The target was bacterial 4-oxalocrotonate tautomerase.

Target sequence: MPTTLVEVRRQYSQAEEVGIIDAVHDALVSAFEIPVEDRNVRLIVHEPHRFACSPRHTLPEFYTLVSVDCFAGRSVRAKRKLYTEIVDRLAPFGIPRDHVTINLRESPTENWGYAGGKAACDMDLGFDVNV

Starting nanobody, numbered sequentially along the chain: QVQLVESGGGMVQPGGSLRLSCAASGFTFSEVLMAWVRRAPGKGPEWVSTIGEDGTRTYYADSVKGRFTISRDNAKNTLYLQMNSLKPEDTALYYCARIEKTTGYSSPFSPWYWGQGTQVTVSS

Folding the sequences together gives this model.
Amino acid sequence: MPTTLVEVRRQYSQAEEVGIIDAVHDALVSAFEIPVEDRNVRLIVHEPHRFACSPRHTLPEFYTLVSVDCFAGRSVRAKRKLYTEIVDRLAPFGIPRDHVTINLRESPTENWGYAGGKAACDMDLGFDVNV
Amino acid sequence: QVQLVESGGGMVQPGGSLRLSCAASGFTFSEVLMAWVRRAPGKGPEWVSTIGEDGTRTYYADSVKGRFTISRDNAKNTLYLQMNSLKPEDTALYYCARIEKTTGYSSPFSPWYWGQGTQVTVSS
């Protein structure tokens, strides 16, 4: 059950914001094979003076940071697919491929509490974590 | 109900120009992001360009920047792609696409709506 934060340096339109969230969610469904309804992506817009990025970015207003927290156990192949899919699916919103940074943070299922305060390791997840 | 009908494709020499049009119906055109997507023979879909709801925000794939211009006329429910300095690698079936702006889920059936496409062939 990934939870994902997308952080941006510009105000997109509402349609663009939903599209960005959906792009990241679709990448997770495709690469990590999570249930399509398992949608836990949030977006934060920063004022540019509060969110610095490398001066090498030619369009710094489009710099995008994607922080994915997920269960441990995905293969390197699935992770590589995720990174490529996120970058590709964000491009239609004007986000250059080299302006996206993805940070993947894995932890074991015992470190996840949800569904009324239960540990994920004690639950039937309904999908295969080891993809 | 939702219809996207592309036109304006054809055969053109390298360095030539074409203007594609897309007639839209069955939805409020002025409220959605629109895109052009192309599919070259034996390849998957490739995003070409996006335009925002009011036409003021435009985005282009690196392969077409400076050569292609996306525009829209919301009074006529029409999307355009002006293609200049065409190259053989631009040969593809070009689709008008509506970017889906609502859903709690992604589905293989419906994140983008496409028309039937219009063929662009660039050959010497």

All structures and binding outcomes described here were computed, and no affinity measurement supports them.

The first design carried L33G in CDR1, and its predicted binding was far weaker than that of the starting nanobody, which served as the baseline. Binder Leu33 had rested against target Ala15, Glu16 and Phe93, whereas the glycine variant could not be placed reliably. Removing the side chain probably left this patch without its nonpolar cover.

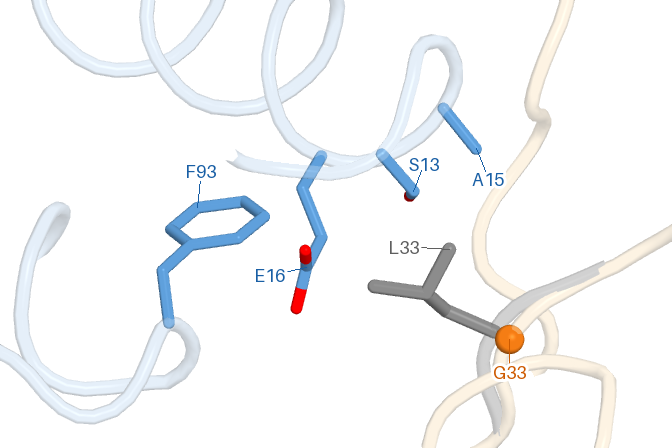
L33G overlaid on the baseline pose, with the old side chain in gray, the new residue in orange and target Ser13, Ala15, Glu16 and Phe93 in blue. Only one of the repeated predictions is pictured each time, with dashes for its possible hydrogen bonds; the text counts only contacts that most of the models share.

R57P, in CDR2, was disfavored by the calculation. Binder Arg57 had formed a salt bridge with target Glu16 and a hydrogen bond to the Gln11 backbone, despite lying near the like charge of target Arg10. Proline can supply neither interaction and also constrains the backbone, which may explain why no dependable binding mode emerged.

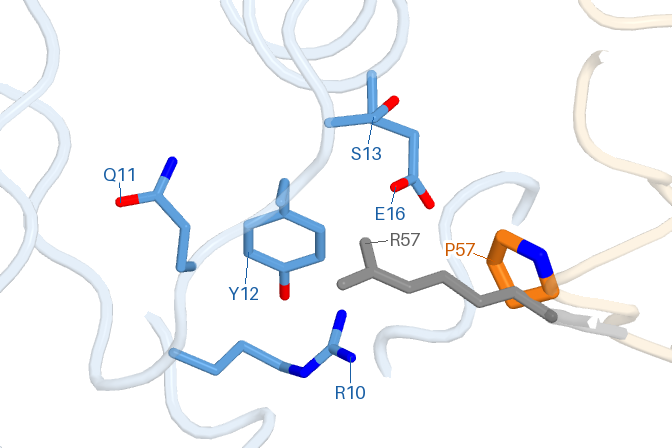
R57P beside target Arg10, Gln11 and Glu16.

The CDR2 substitution Y59W was predicted to be severely damaging. Binder Tyr59 had hydrogen-bonded to target Arg10 and Glu16 while lying against Phe62, Phe93 and Gly94. With tryptophan, the arrangement of the complex became uncertain. The indole lacks the hydroxyl and may have been too large for the site.

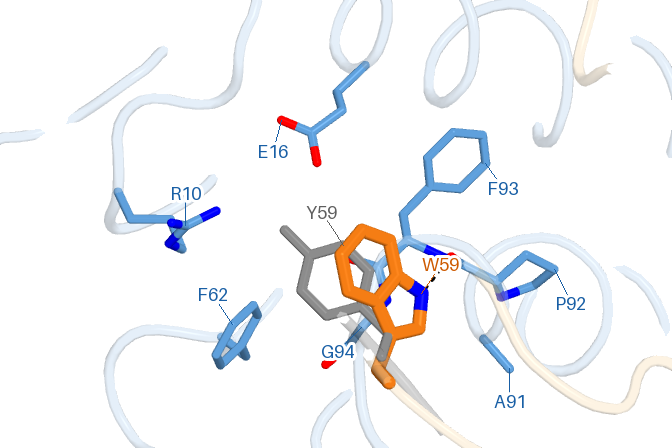
Y59W among target Arg10, Glu16, Phe62, Phe93 and Gly94.

With S107G in CDR3, predicted binding was stronger, and this design became the baseline. Binder Ser107 had made no persistent contact with the target, while Gly107 just grazed target Arg89. So light a contact hardly explained the gain, although glycine may have let the loop adopt a backbone shape less accessible to serine.

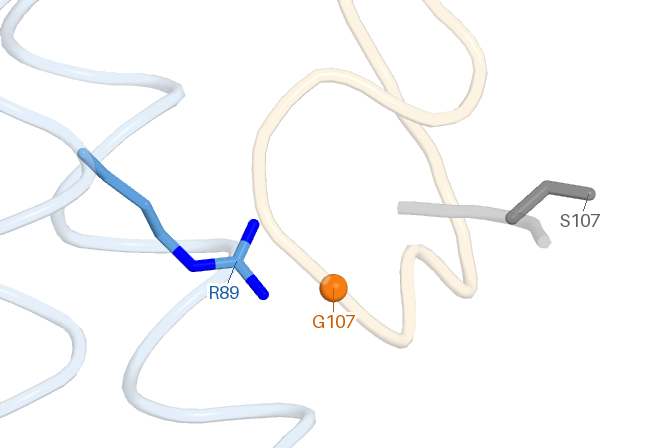
S107G near target Arg89, with the previous binder overlaid on the new pose.

F109S, also in CDR3, was predicted to be tolerated but offered no advantage and was not retained. Binder Phe109 had leaned on target Pro92, and serine found no lasting partner. A hydrogen bond from binder Thr102 to target Asp26 also disappeared. The unchanged outcome suggested that these contacts contributed little net stabilization in this baseline.

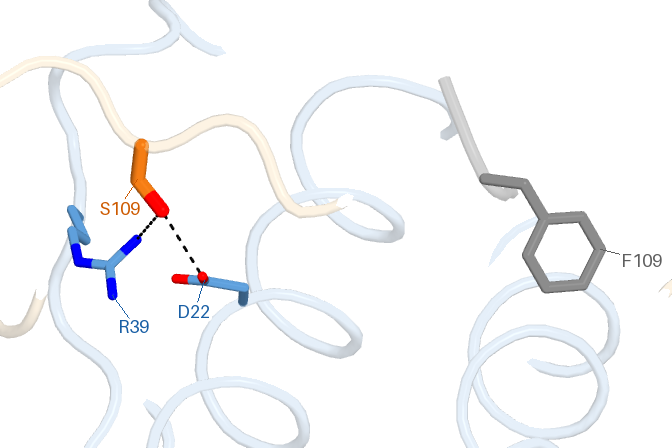
F109S with target Asp22 and Arg39, the baseline binder overlaid on the variant's pose.

The calculation disfavored Y59F. Phenylalanine preserved the ring contacts with target Phe62, Phe93 and Gly94 but gave up the hydrogen bonds to Arg10 and Glu16. Elsewhere, binder Thr102 exchanged its hydrogen bond to target Asp26 for a backbone hydrogen bond to Asp22. The missing hydroxyl was the likeliest cause, since the ring alone cannot provide the same polar bonding to the charged target residues beside it.

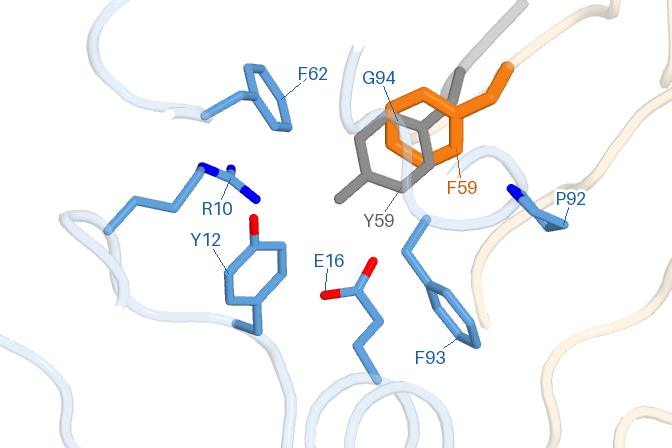
Y59F with target Arg10, Glu16, Phe62, Phe93 and Gly94.

Predicted binding was essentially unchanged by K101V in CDR3, so the baseline was kept. Binder Lys101 had contacted target Asp22 and Arg39, bringing its positive charge close to that of the arginine. Valine instead touched target Val18, and binder Thr102 lost its hydrogen bond to target Asp26. Relief of repulsion and a new nonpolar contact may have balanced the losses.

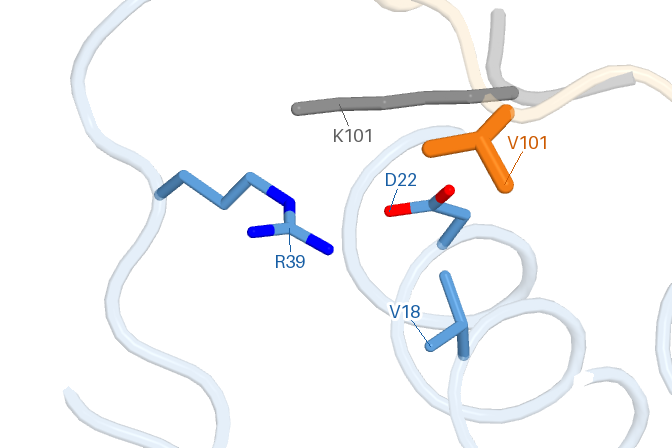
K101V alongside target Val18, Asp22 and Arg39.

Y59L was strongly disfavored by the calculation. The leucine variant had no well-defined position on the target, so neither the hydrogen bonds nor the ring contacts of binder Tyr59 had an identifiable replacement. The larger penalty than with phenylalanine implied that the flat ring mattered in addition to the hydroxyl, and that hydrophobicity alone was insufficient.

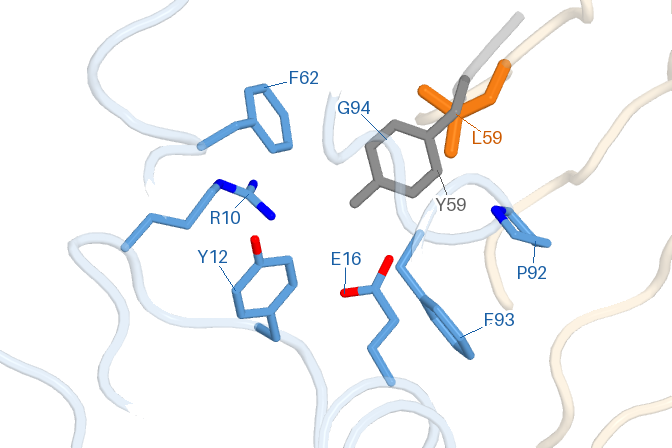
Y59L surrounded by target Arg10, Glu16, Phe62 and Phe93.

The CDR3 substitution P111G was predicted to be advantageous and joined S107G in the baseline. Neither proline nor glycine held a steady contact with the target, and the hydrogen bond between binder Thr102 and target Asp26 was lost. The contacts therefore did not explain the result. One possibility was that releasing the proline's backbone constraint let neighboring residues settle with less strain.

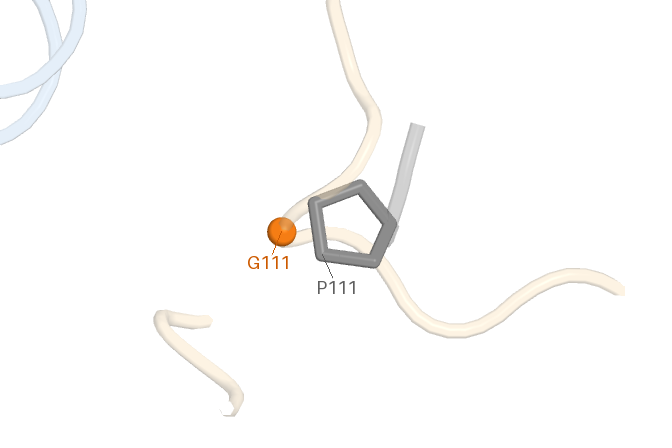
P111G, with no target residue near enough to be drawn.

Introducing I99F into CDR3 weakened predicted binding. Binder Ile99 had only brushed target Phe93, whereas phenylalanine pressed against target Val18 and Gly19. At the same time, binder Trp112 lost its contact with target Pro92. The bulkier ring may have shifted the loop, gaining local contact at the expense of a more useful one elsewhere.

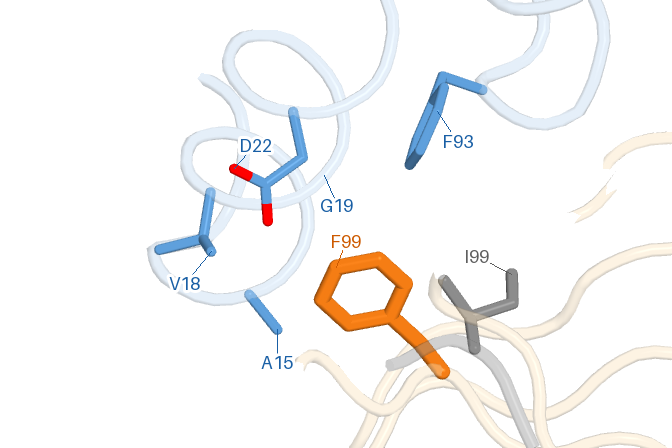
I99F near target Val18, Gly19 and Phe93.

T50W, in CDR2, was predicted to be highly damaging. Binder Thr50 had donated a hydrogen bond to the backbone of target Pro92, and the tryptophan design yielded no trustworthy complex. A position so close to the target backbone probably had little room for an indole, which would also be poorly placed to reproduce the bond.

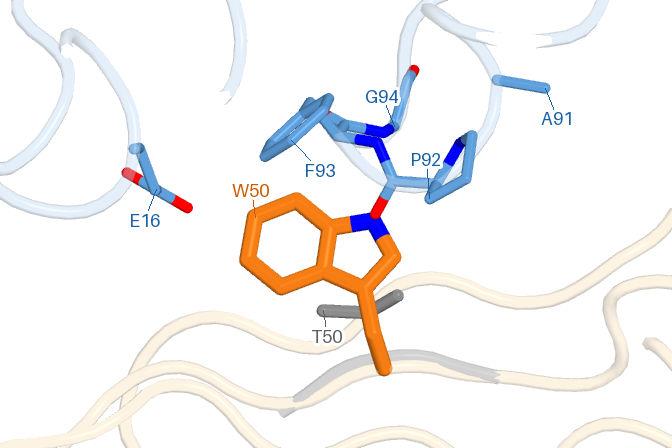
T50W overlaid on the baseline pose, with target Ala91, Pro92, Phe93 and Gly94.

K101V, now made on the baseline containing P111G, was again neutral in the calculation and was not carried forward. Here binder Lys101 lay against target Asp22 and near the like charge of Arg39. Valine kept the contact with Asp22 and added one with target Val18. On both backgrounds, then, exchanging the charge for a small hydrophobic group brought no evident benefit.

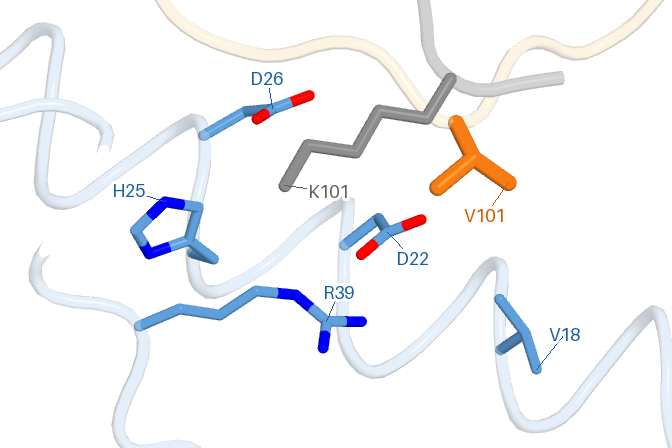
K101V with target Val18, Asp22, His25, Asp26 and Arg39.

Predicted binding was much weaker with T50G. Glycine removed the hydroxyl through which binder Thr50 had engaged the backbone of target Pro92, and the nanobody's placement became unreliable. Because both the largest and the smallest residue fared badly, crowding could not be the whole explanation. The position appeared to need a compact hydrogen-bond donor.

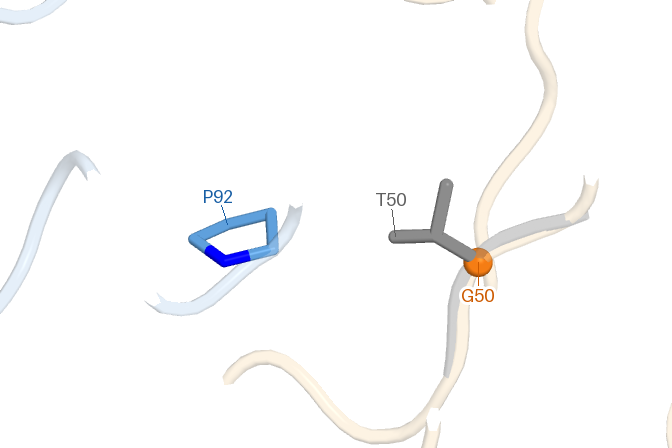
T50G overlaid on the baseline pose beside target Pro92.

W112M, in CDR3, was predicted to be damaging. Binder Trp112 had lain against target Pro92, while methionine maintained no contact with the target. Aromatic faces often pair well with proline rings, and a narrow, flexible side chain was presumably a poor substitute. This agreed with I99F, in which the same contact had been lost.

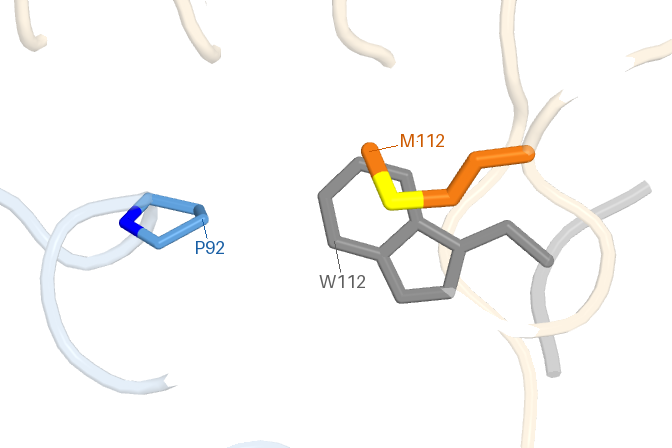
W112M next to target Pro92.

The calculation strongly disfavored the CDR2 substitution E53W. Binder Glu53 had hydrogen-bonded to target Ser13 and touched Ala15, but no convincing orientation was obtained with tryptophan. The loss of the hydrogen-bond acceptor, the loss of charge or the added bulk could each have been responsible, and this design did not distinguish among them.

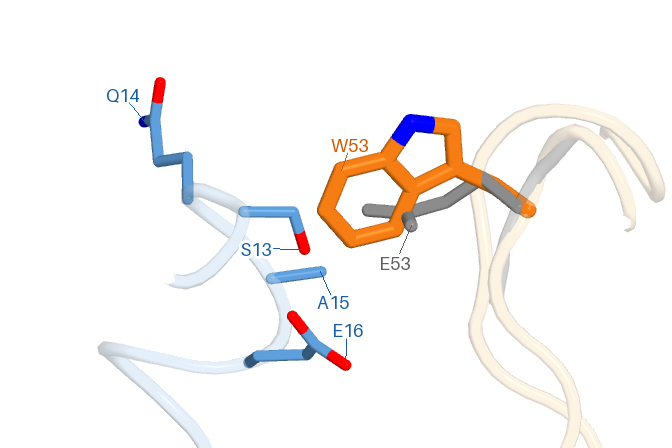
E53W overlaid on the baseline pose, with target Ser13, Gln14, Ala15 and Glu16.

R57F gave far weaker predicted binding. Phenylalanine could not reproduce the salt bridge from binder Arg57 to target Glu16 or the hydrogen bond to the Gln11 backbone, and the modelled complex was poorly defined. Since phenylalanine does not restrict the backbone as proline does, the two substitutions together pointed to the arginine's polar interactions as the probable requirement.

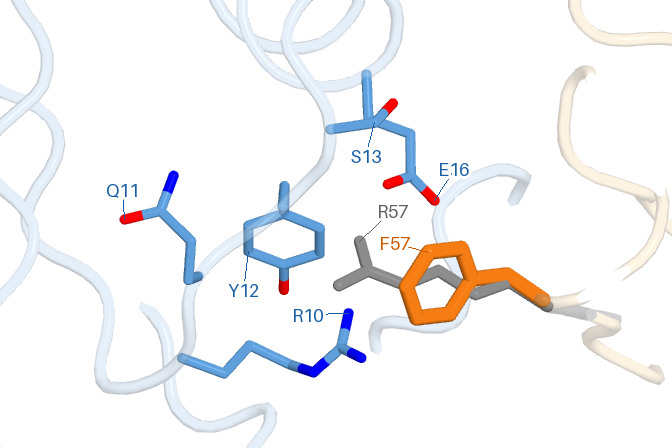
R57F facing target Arg10, Gln11, Tyr12 and Glu16.

S110G, in CDR3, was favored by the calculation and was adopted. Binder Ser110 had lacked a consistent target contact, whereas Gly110 came just within reach of target Asp26 and Arg89. These marginal contacts were unlikely to account for the gain alone. As at binder position 107, glycine may have allowed the loop to approach the target more closely.

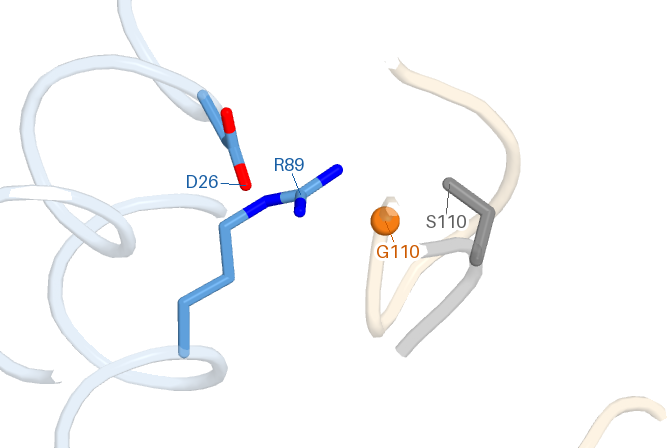
S110G near target Asp26 and Arg89.

The best design overall combined S107G, S110G and P111G: QVQLVESGGGMVQPGGSLRLSCAASGFTFSEVLMAWVRRAPGKGPEWVSTIGEDGTRTYYADSVKGRFTISRDNAKNTLYLQMNSLKPEDTALYYCARIEKTTGYSGPFGGWYWGQGTQVTVSS

Its predicted binding was far stronger than that of the starting nanobody, and its interface was modelled with moderate confidence. Within CDR3, Gly107 formed a backbone hydrogen bond to target Arg89, Lys101 formed a salt bridge with target Asp26, and Ile99 rested on target Phe93. Binder Phe109 and Trp112 both met target Pro92, as did framework Trp47, which also touched target Ala91.

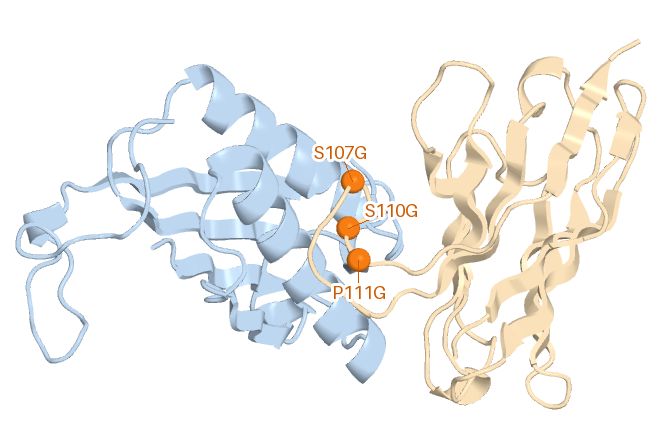
The final complex, with the target in pale blue, the binder in pale orange and the substituted positions as orange spheres.

Against this target, the predictions favored a binder anchored through CDR1 and CDR2. Binder position 59 called for tyrosine, with its ring against target Phe62, Phe93 and Gly94 and its hydroxyl serving Arg10 and Glu16. Arginine was preferred at 57 for target Glu16 and the Gln11 backbone, a small hydroxyl-bearing side chain at 50 for the target Pro92 backbone, and glutamate at 53 for target Ser13. Nonpolar support came from leucine at 33, over target Ala15 and Phe93, and tryptophan at 112, against target Pro92.

In CDR3, the predictions favored glycine at 107, 110 and 111, where the original side chains had made no steady target contact, and they tolerated valine at 101 and serine at 109. They argued against glycine at the contact positions 33 and 50, against bulky aromatic residues at 50, 53, 57 and 99, against proline at 57, and against giving up either the hydroxyl or the ring of binder Tyr59.